# Fitting a helical minibinder to an RNA phosphodiesterase

This site posed a problem of mixed chemistry: arginines and lysines lay among aromatic and aliphatic side chains, so a binder had to accommodate positive charge while covering nonpolar surface. The target was RNA 2',3'-cyclic phosphodiesterase from a Bacillota bacterium, and the binder was a 63-residue, four-helix protein.

Target sequence: MASLRAFVALELDPKLAPGVVAVQEQLARDGWQRVKWVEPYNLHFTLKFLGEVSVNDLDRIVGSIERGMRGFPQFRVELAGIGAFPSVSRPRVIWIGVGQGKEELCALAESVRKEFPPEKQPFRPHLTIGRVKDAQAIPALKTADLKLGRFTVEKVSLMQSTLTRSGPVYTRLHQFPLAGHGEVEGWEEKGLD

Starting binder: MDKQFVYEIFDLSDGVEELKEFLEDFVEENKNDPELMELLEEFMEDNGFKDIEDVLEYYKKLQ

Co-folded model of the target and the binder:
């Protein structure tokens, strides 16, 4: 039985990637040298991990995602803040957070998640930018009022993760557009960057 | 934090030995923190892993 590892993601708008790369490079200059940095084309918010799924279940999974997010309006998300899991003092994963649009992103994630078995923890949006390989070799993460701009959330993707010796390869299996009604392009407010 | 953290570590590891080191350190550091241990347990339940050895065996097959 063929299977694959799948997750539901909001892919980062490519226009924001250079700003994230600049943060990664600044952290590296500040002494974060033993970090596997996430490639710009792999940057995303994970809304739901599905784990290993049978290829035979993909149509059902697509239907569940469509149902969960049907009619969900487009909204803007701001990249803001920096943090680490499990903690800033013992970082294993470094991430950029969300400023404006956090409530809408959480609502979107919950709309998708409700079509699947319930999660024990609430959705907590974060954009992972690196994995720390040696916690003792890095300086303490210094928090700042980081802001990297905004983008419009227009779609969600079902992604396949394939592990390779050089890292994960993410392949888009399906895309799900958000509704543009209240955010009809012809009437959208100016200067929202 | 939620179980996404564990999935991210799994995906971003550079081989079974690096993943093993993380998992062993995580358990040792957090064995008395039920909330953090639950993250690893949920990850294992999602994927049908009974224990850490199952996780490592699965990872080896993907490499």
């Amino acid at each position: 039985m063929a299977s694959l590892r799948a997750f539901v993601a909001l892919e980062l708008d490519p226009k924001l990637a250079p700003g994230v790369v600049a943060v990664q490079e600044q952290l590296a200059r500040d002494g974060w040298q033993r970090v596997k940095w996430v490639e710009p084309y792999n940057l995303h918010f994970t809304l739901k991990f599905l784990g290993e799924v049978s290829v035979n279940d993909l149509d059902r999974i697509v239907g569940s995602i469509e149902r969960g997010m049907r009619g969900f309006p487009q909204f803007r998300v701001e990249l803001a803040g920096i943090g680490a899991f499990p903690s800033v003092s013992r970082p294993r994963v470094i991430w950029i957070g969300v400023g404006q649009g956090k409530e809408e992103l959480c609502a979107l994630a919950e709309s998708v998640r409700k079509e699947f078995p319930p999660e024990k923890q609430p959705f907590r949006p974060h954009l992972t930018i690196g994995r720390v390989k040696d916690a003792q070799a890095i300086p303490a993460l210094k928090t700042a009022d980081l802001k990297l701009g905004r983008f419009t959330v227009e779609k969600v993707s079902l992604m396949q993760s394939t592990l390779t010796r050089s890292g994960p390869v993410y392949t888009r299996l399906h895309q799900f557009p958000l509704a543009g009604h209240g955010e009809v392009e012809g009437w959208e407010e100016k200067g929202l960057d | 934090m939620d179980k996404q953290f564990v999935y991210e570590i799994f995906d971003l590891s550079d081989g079974v030995e690096e993943l093993k080191e993380f998992l062993e350190d995580f358990v040792e550091e957090n064995k008395n923190d039920p909330e953090l241990m639950e993250l690893l347990e949920e990850f294992m339940e999602d994927n049908g892993f009974k224990d850490i050895e199952d996780v490592l065996e699965y990872y080896k097959k993907l490499q």

All structures were models, and binding effects were predicted from their interfaces, not measured. Each mutant was compared with the parent, the best design up to that point.

## Polar contacts of helices 1 and 3

The change p.Gln4Asn shortened a helix 1 amide that lay against target Thr46, Phe49 and His126. This mutant was predicted to bind better and became the parent. Asn4 still touched target Thr46 and now hydrogen-bonded to its backbone, suggesting that the shorter side chain placed the amide more suitably.

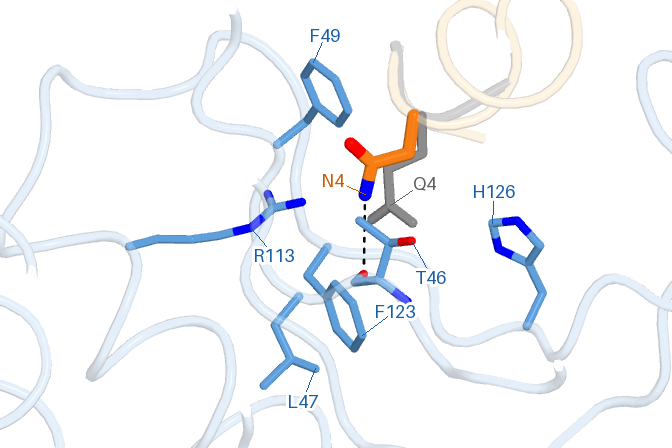
Position 4 in p.Gln4Asn near target Thr46, Phe49 and His126, with the old side chain gray, the new one orange and target residues blue. In every panel, a dashed line is a polar contact in that particular model; only those that persist from model to model count as bonds in the text.

In p.Asp11Glu/p.Glu38Asp, one acid grew and another shrank. Asp11 had formed a salt bridge with target Arg5, hydrogen-bonded to Ser161 and touched Leu163; the binder's Glu38 had hydrogen-bonded to target Gln121. The pair was predicted to bind better, and both changes were kept. Glu11 preserved the salt bridge and hydrogen bond while packing against target Phe49, whereas Asp38 made no lasting contact. The extra reach at position 11 plausibly helped, but was not tested alone.

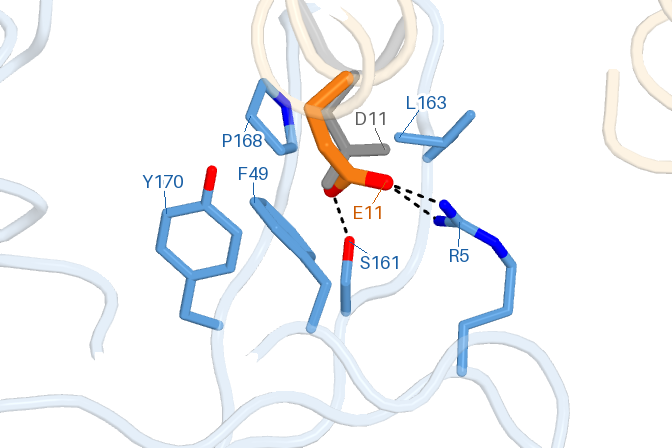
The p.Asp11Glu change with target Arg5, Phe49, Ser161 and Leu163.

## The N-terminal loop and the nonpolar face of helix 1

With p.Asp2Asn, the binder gave up a charge that had paired with target Arg113, on a residue also hydrogen-bonded to the backbone of target Arg124. It was predicted to bind worse. Asn2 only grazed target Phe85, Arg124 and His126, while binder Met1 lost its packing and Asn4 its backbone bond. The carboxylate probably held this whole end in place.

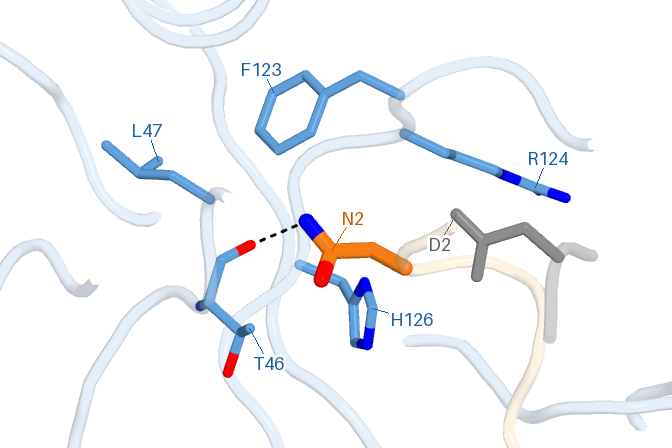
The p.Asp2Asn change near target Arg124 and His126, with the parent laid onto the mutant's pose.

The mutant p.Phe5Ile/p.Ile9Glu altered neighbors on helix 1. Phe5 had covered target Phe85, Pro86, Arg92 and Val93, and Ile9 had touched target Arg92, Val93 and Arg131. It was predicted to bind far worse, and no reliable complex emerged. Losing the ring, placing an acid against the target's valine, or both could have been responsible.

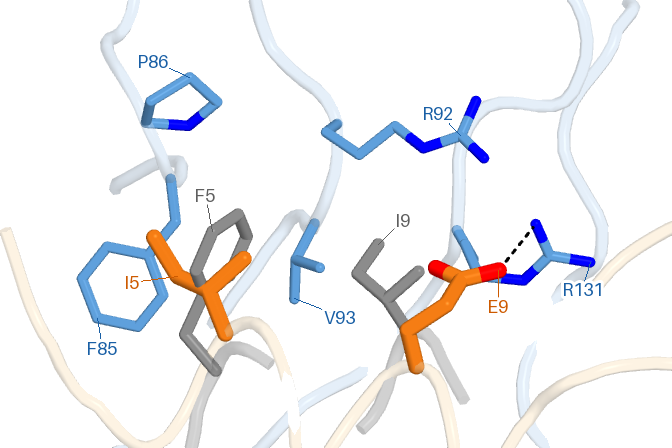
Both p.Phe5Ile/p.Ile9Glu positions with target Phe85, Pro86, Arg92, Val93 and Arg131.

Alone, p.Phe5Leu replaced the ring on that same patch with an aliphatic side chain. The prediction was again for far worse binding. Leu5 retained target Phe85, Pro86 and Val93 but not Arg92. The binder also lost its Asp2 salt bridge, Asn4 backbone bond and Glu11 packing, so the broad ring probably helped seat the helix.

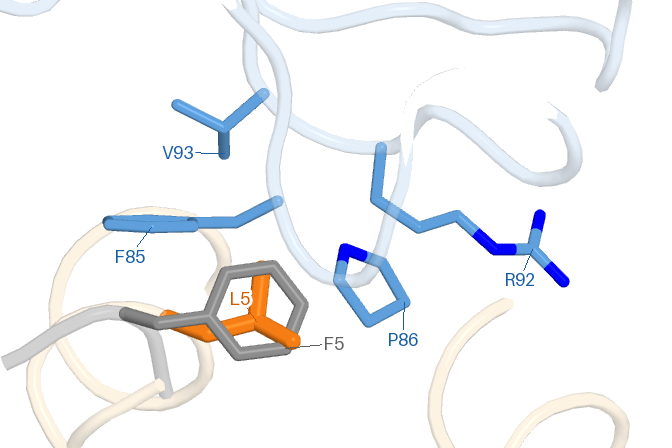
The p.Phe5Leu change against target Phe85, Pro86, Arg92 and Val93.

## Acids in and before helix 1

In p.Asp2Glu/p.Glu8Asn, the partner of target Arg113 was lengthened. The other change shortened and neutralized Glu8, which had hydrogen-bonded to target His126 and Thr128 and touched Phe49. This mutant was predicted to bind much worse and could not be placed with confidence. Asn8 may have fallen short of its partners, though Glu2 may also have fitted poorly.

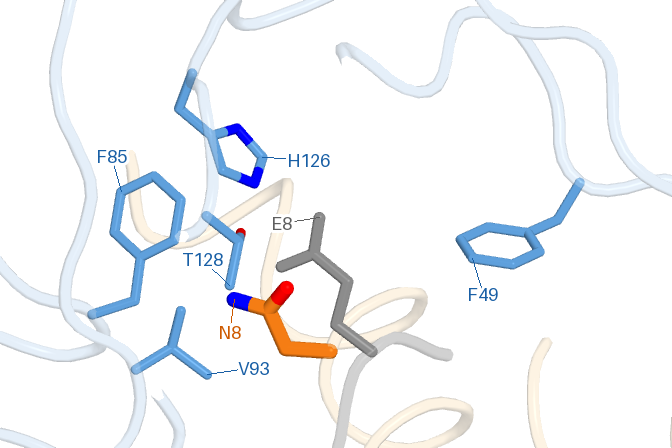
The p.Glu8Asn change near target Phe49, His126 and Thr128, with the mutant laid onto the parent's pose.

The pair p.Asp2Ile/p.Glu11Asp removed the acid facing target Arg113 and shortened the one contacting target Arg5, Phe49 and Ser161. Binding was predicted to be far worse, with no dependable pose. Since earlier designs had accommodated Asp11, Ile2 was the likelier cause, although it was not isolated.

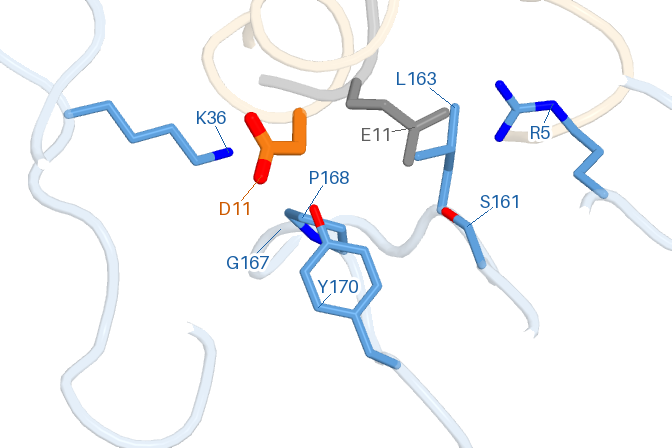
The p.Glu11Asp change near target Arg5, Ser161 and Leu163, with the mutant laid onto the parent's pose.

## The ends of helix 1 and the middle helices

Before p.Leu12Met/p.Glu29Asp, Leu12 nestled among target Val38, Arg131 and Pro168, and Glu29 in helix 2 paired with target Arg90. The mutant was predicted to bind far worse. Asp29 kept the salt bridge, but Met12 touched only target Arg131. This pointed to lost nonpolar packing, without excluding an effect at position 29.

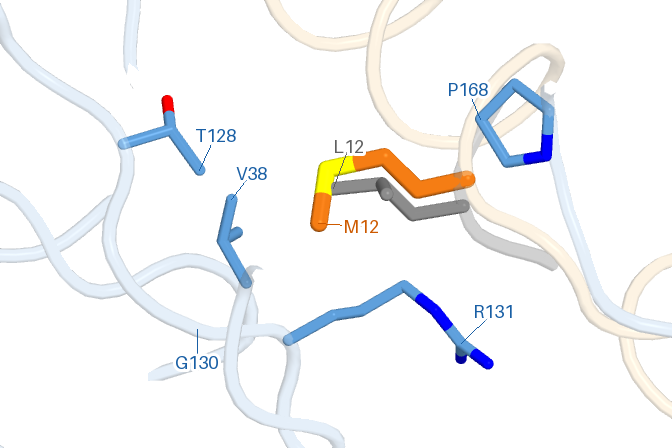
The p.Leu12Met change among target Val38, Arg131 and Pro168.

On helix 3, p.Glu42Trp/p.Glu45Phe exchanged acids for aromatics. Glu42 had touched target Lys120 and hydrogen-bonded to its backbone, despite lying near target Glu119; Glu45 had formed a salt bridge with that lysine. Much worse binding was predicted. Trp42 merely rested on the lysine and Phe45 found no stable partner, so bulk apparently could not replace the polar interactions.

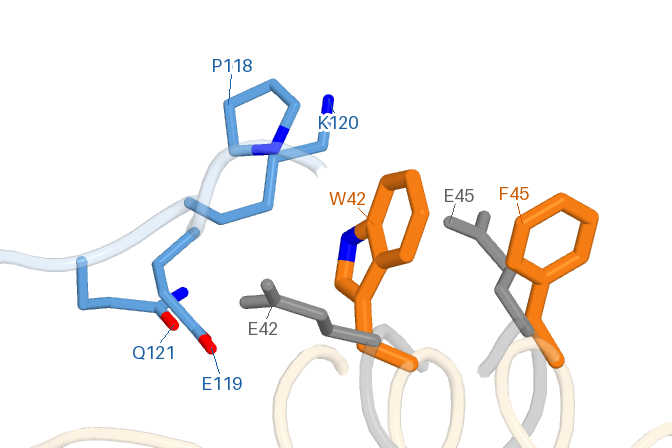
Both p.Glu42Trp/p.Glu45Phe positions beside target Glu119, Lys120 and Gln121.

The mutant p.Lys3Asp/p.Leu12Phe reversed a charge that had paired with target Glu119 while lying near target Lys48, and enlarged the leucine contacting target Val38, Arg131 and Pro168. It was predicted to bind far worse, and its placement was uncertain. Asp3 might have repelled the glutamate, or Phe12 crowded its site.

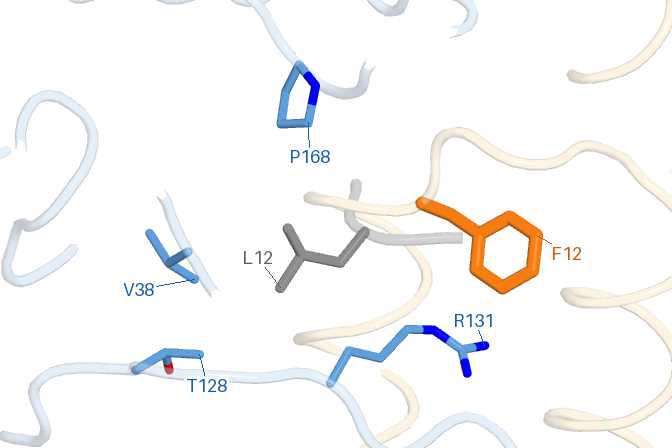
The p.Leu12Phe change near target Val38, Arg131 and Pro168, with the mutant laid onto the parent's pose.

In p.Lys3Val/p.Leu39Val, valines replaced that same lysine, between target Lys48 and Glu119, and a helix 3 leucine touching target Gln121. This mutant was predicted to bind better and took over as the parent. Val3 only brushed target Glu119, and Val39 had no persistent contact. Relief of repulsion from target Lys48 may have outweighed the lost salt bridge, but the contacts did not clearly explain the gain or assign it to either change.

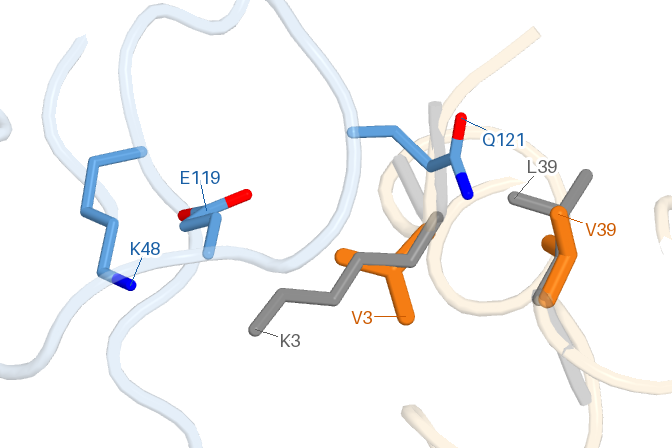
Both p.Lys3Val/p.Leu39Val positions with target Lys48, Glu119 and Gln121.

## Helices 1 and 4 and their surroundings

Large rings entered through p.Asn4Trp/p.Ser13Tyr. Asn4 had bonded to the backbone of target Thr46 and touched Phe49, while the binder's Ser13 had hydrogen-bonded to target Arg131. The mutant was predicted to bind far worse and yielded no convincing complex. Either ring may have been too large for a site holding a small polar group.

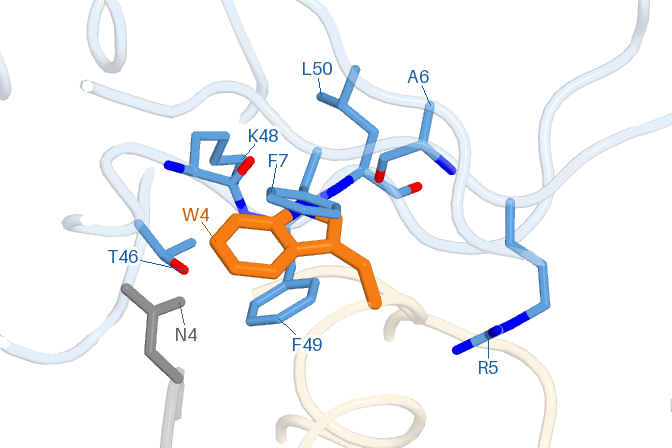
The p.Asn4Trp change near target Thr46, Lys48 and Phe49, with the mutant laid onto the parent's pose.

The changes p.Glu45Met/p.Leu62Val neutralized the partner of target Lys120 and shortened a helix 4 leucine lying on target Arg5 and Leu163. Predicted binding was much worse. Met45 made no sustained contact, and Val62 scarcely reached target Leu163. Helix 2 gained contacts, but binder Asn4 lost target Phe49, and binder Phe5 lost target Pro86 and Arg92. Weakening these outer supports may have shifted helix 1.

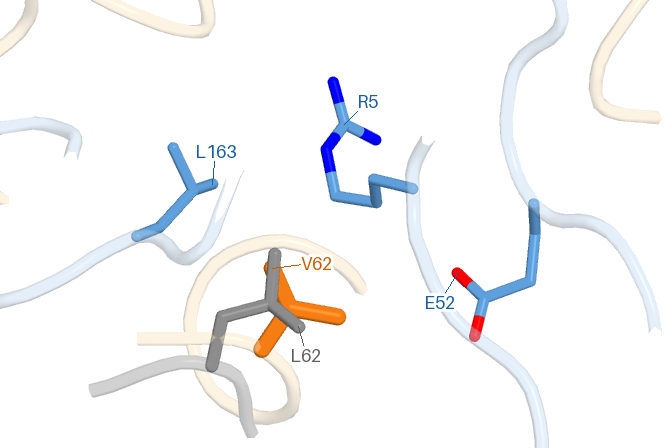
The p.Leu62Val change with target Arg5, Glu52 and Leu163.

With p.Tyr7Phe/p.Glu11Gln, the ring against target Phe49 lost its hydroxyl, and the acid contacting target Arg5, Phe49 and Ser161 became an amide. This pair was predicted to bind far worse, with no trustworthy pose. Glutamine cannot form a salt bridge, which offered one explanation, but the hydroxyl might also have mattered.

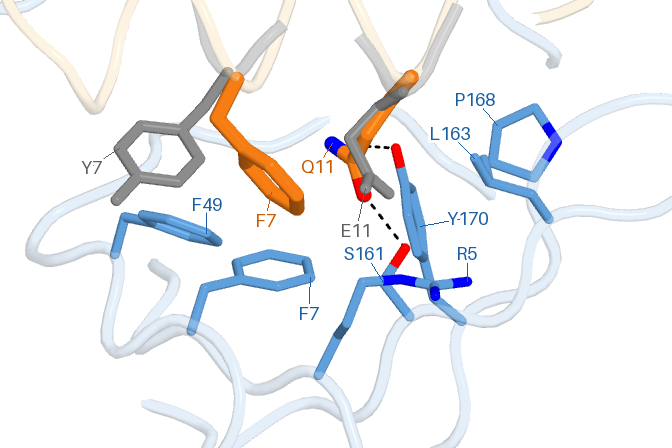
Both p.Tyr7Phe/p.Glu11Gln positions with target Arg5, Phe49 and Ser161.

In p.Ile9Tyr/p.Tyr59Met, a ring replaced the isoleucine against target Arg92, Val93 and Arg131, while helix 4 lost a ring lying on target Leu163. Far worse binding was predicted, and the binder's position was unresolved. Crowding at position 9 or poorer packing at 59 could have contributed.

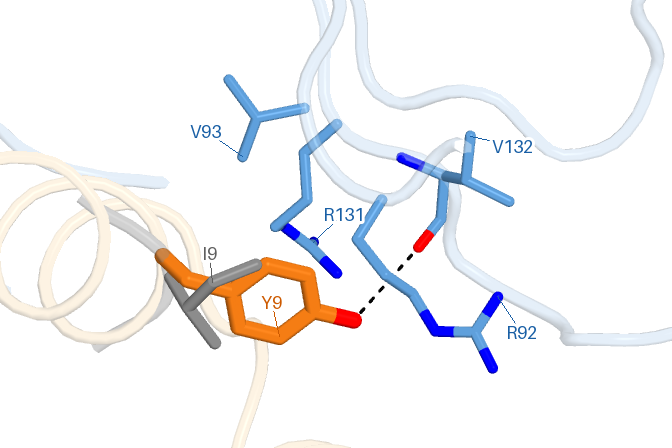
The p.Ile9Tyr change beside target Arg92, Val93 and Arg131.

## The whole interface

The best design carried p.Lys3Val/p.Gln4Asn/p.Asp11Glu/p.Glu38Asp/p.Leu39Val. It had a confidently modelled interface and was predicted to bind far better than the starting binder.

Final binder: MDVNFVYEIFELSDGVEELKEFLEDFVEENKNDPELMDVLEEFMEDNGFKDIEDVLEYYKKLQ

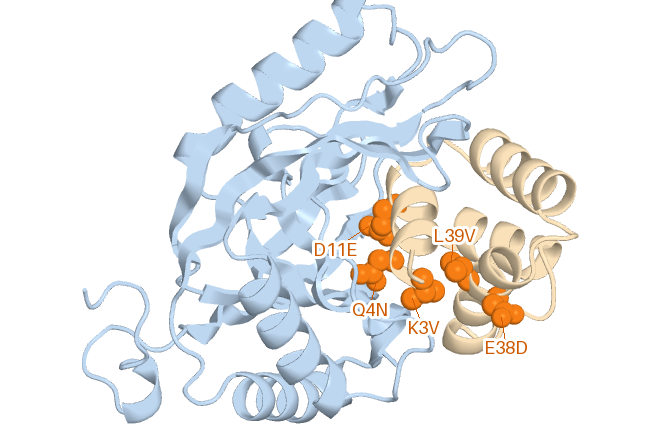
The final complex, with the target pale blue, the binder pale orange and side chains differing from the start as orange spheres.

The predictions favored an interface built around helix 1. Single changes gave the clearest support: Asp2 to pair with target Arg113, a short amide at position 4 for the backbone of target Thr46, and aromatic Phe5 over target Phe85, Pro86, Arg92 and Val93.

Paired changes suggested, less firmly, keeping Glu8 for target His126 and Thr128, Glu11 for target Arg5 and Ser161, and branched aliphatics at positions 9 and 12 for target Val93 and Val38. At the edges, they favored helix 3 acids beside target Lys120, and Tyr59 and Leu62 over target Leu163. Position 3 needed no charge. The predictions argued against neutralizing the acids that faced target Arg5, Arg113 or Lys120, shrinking Phe5, or putting large rings at positions 4, 9, 12 or 13.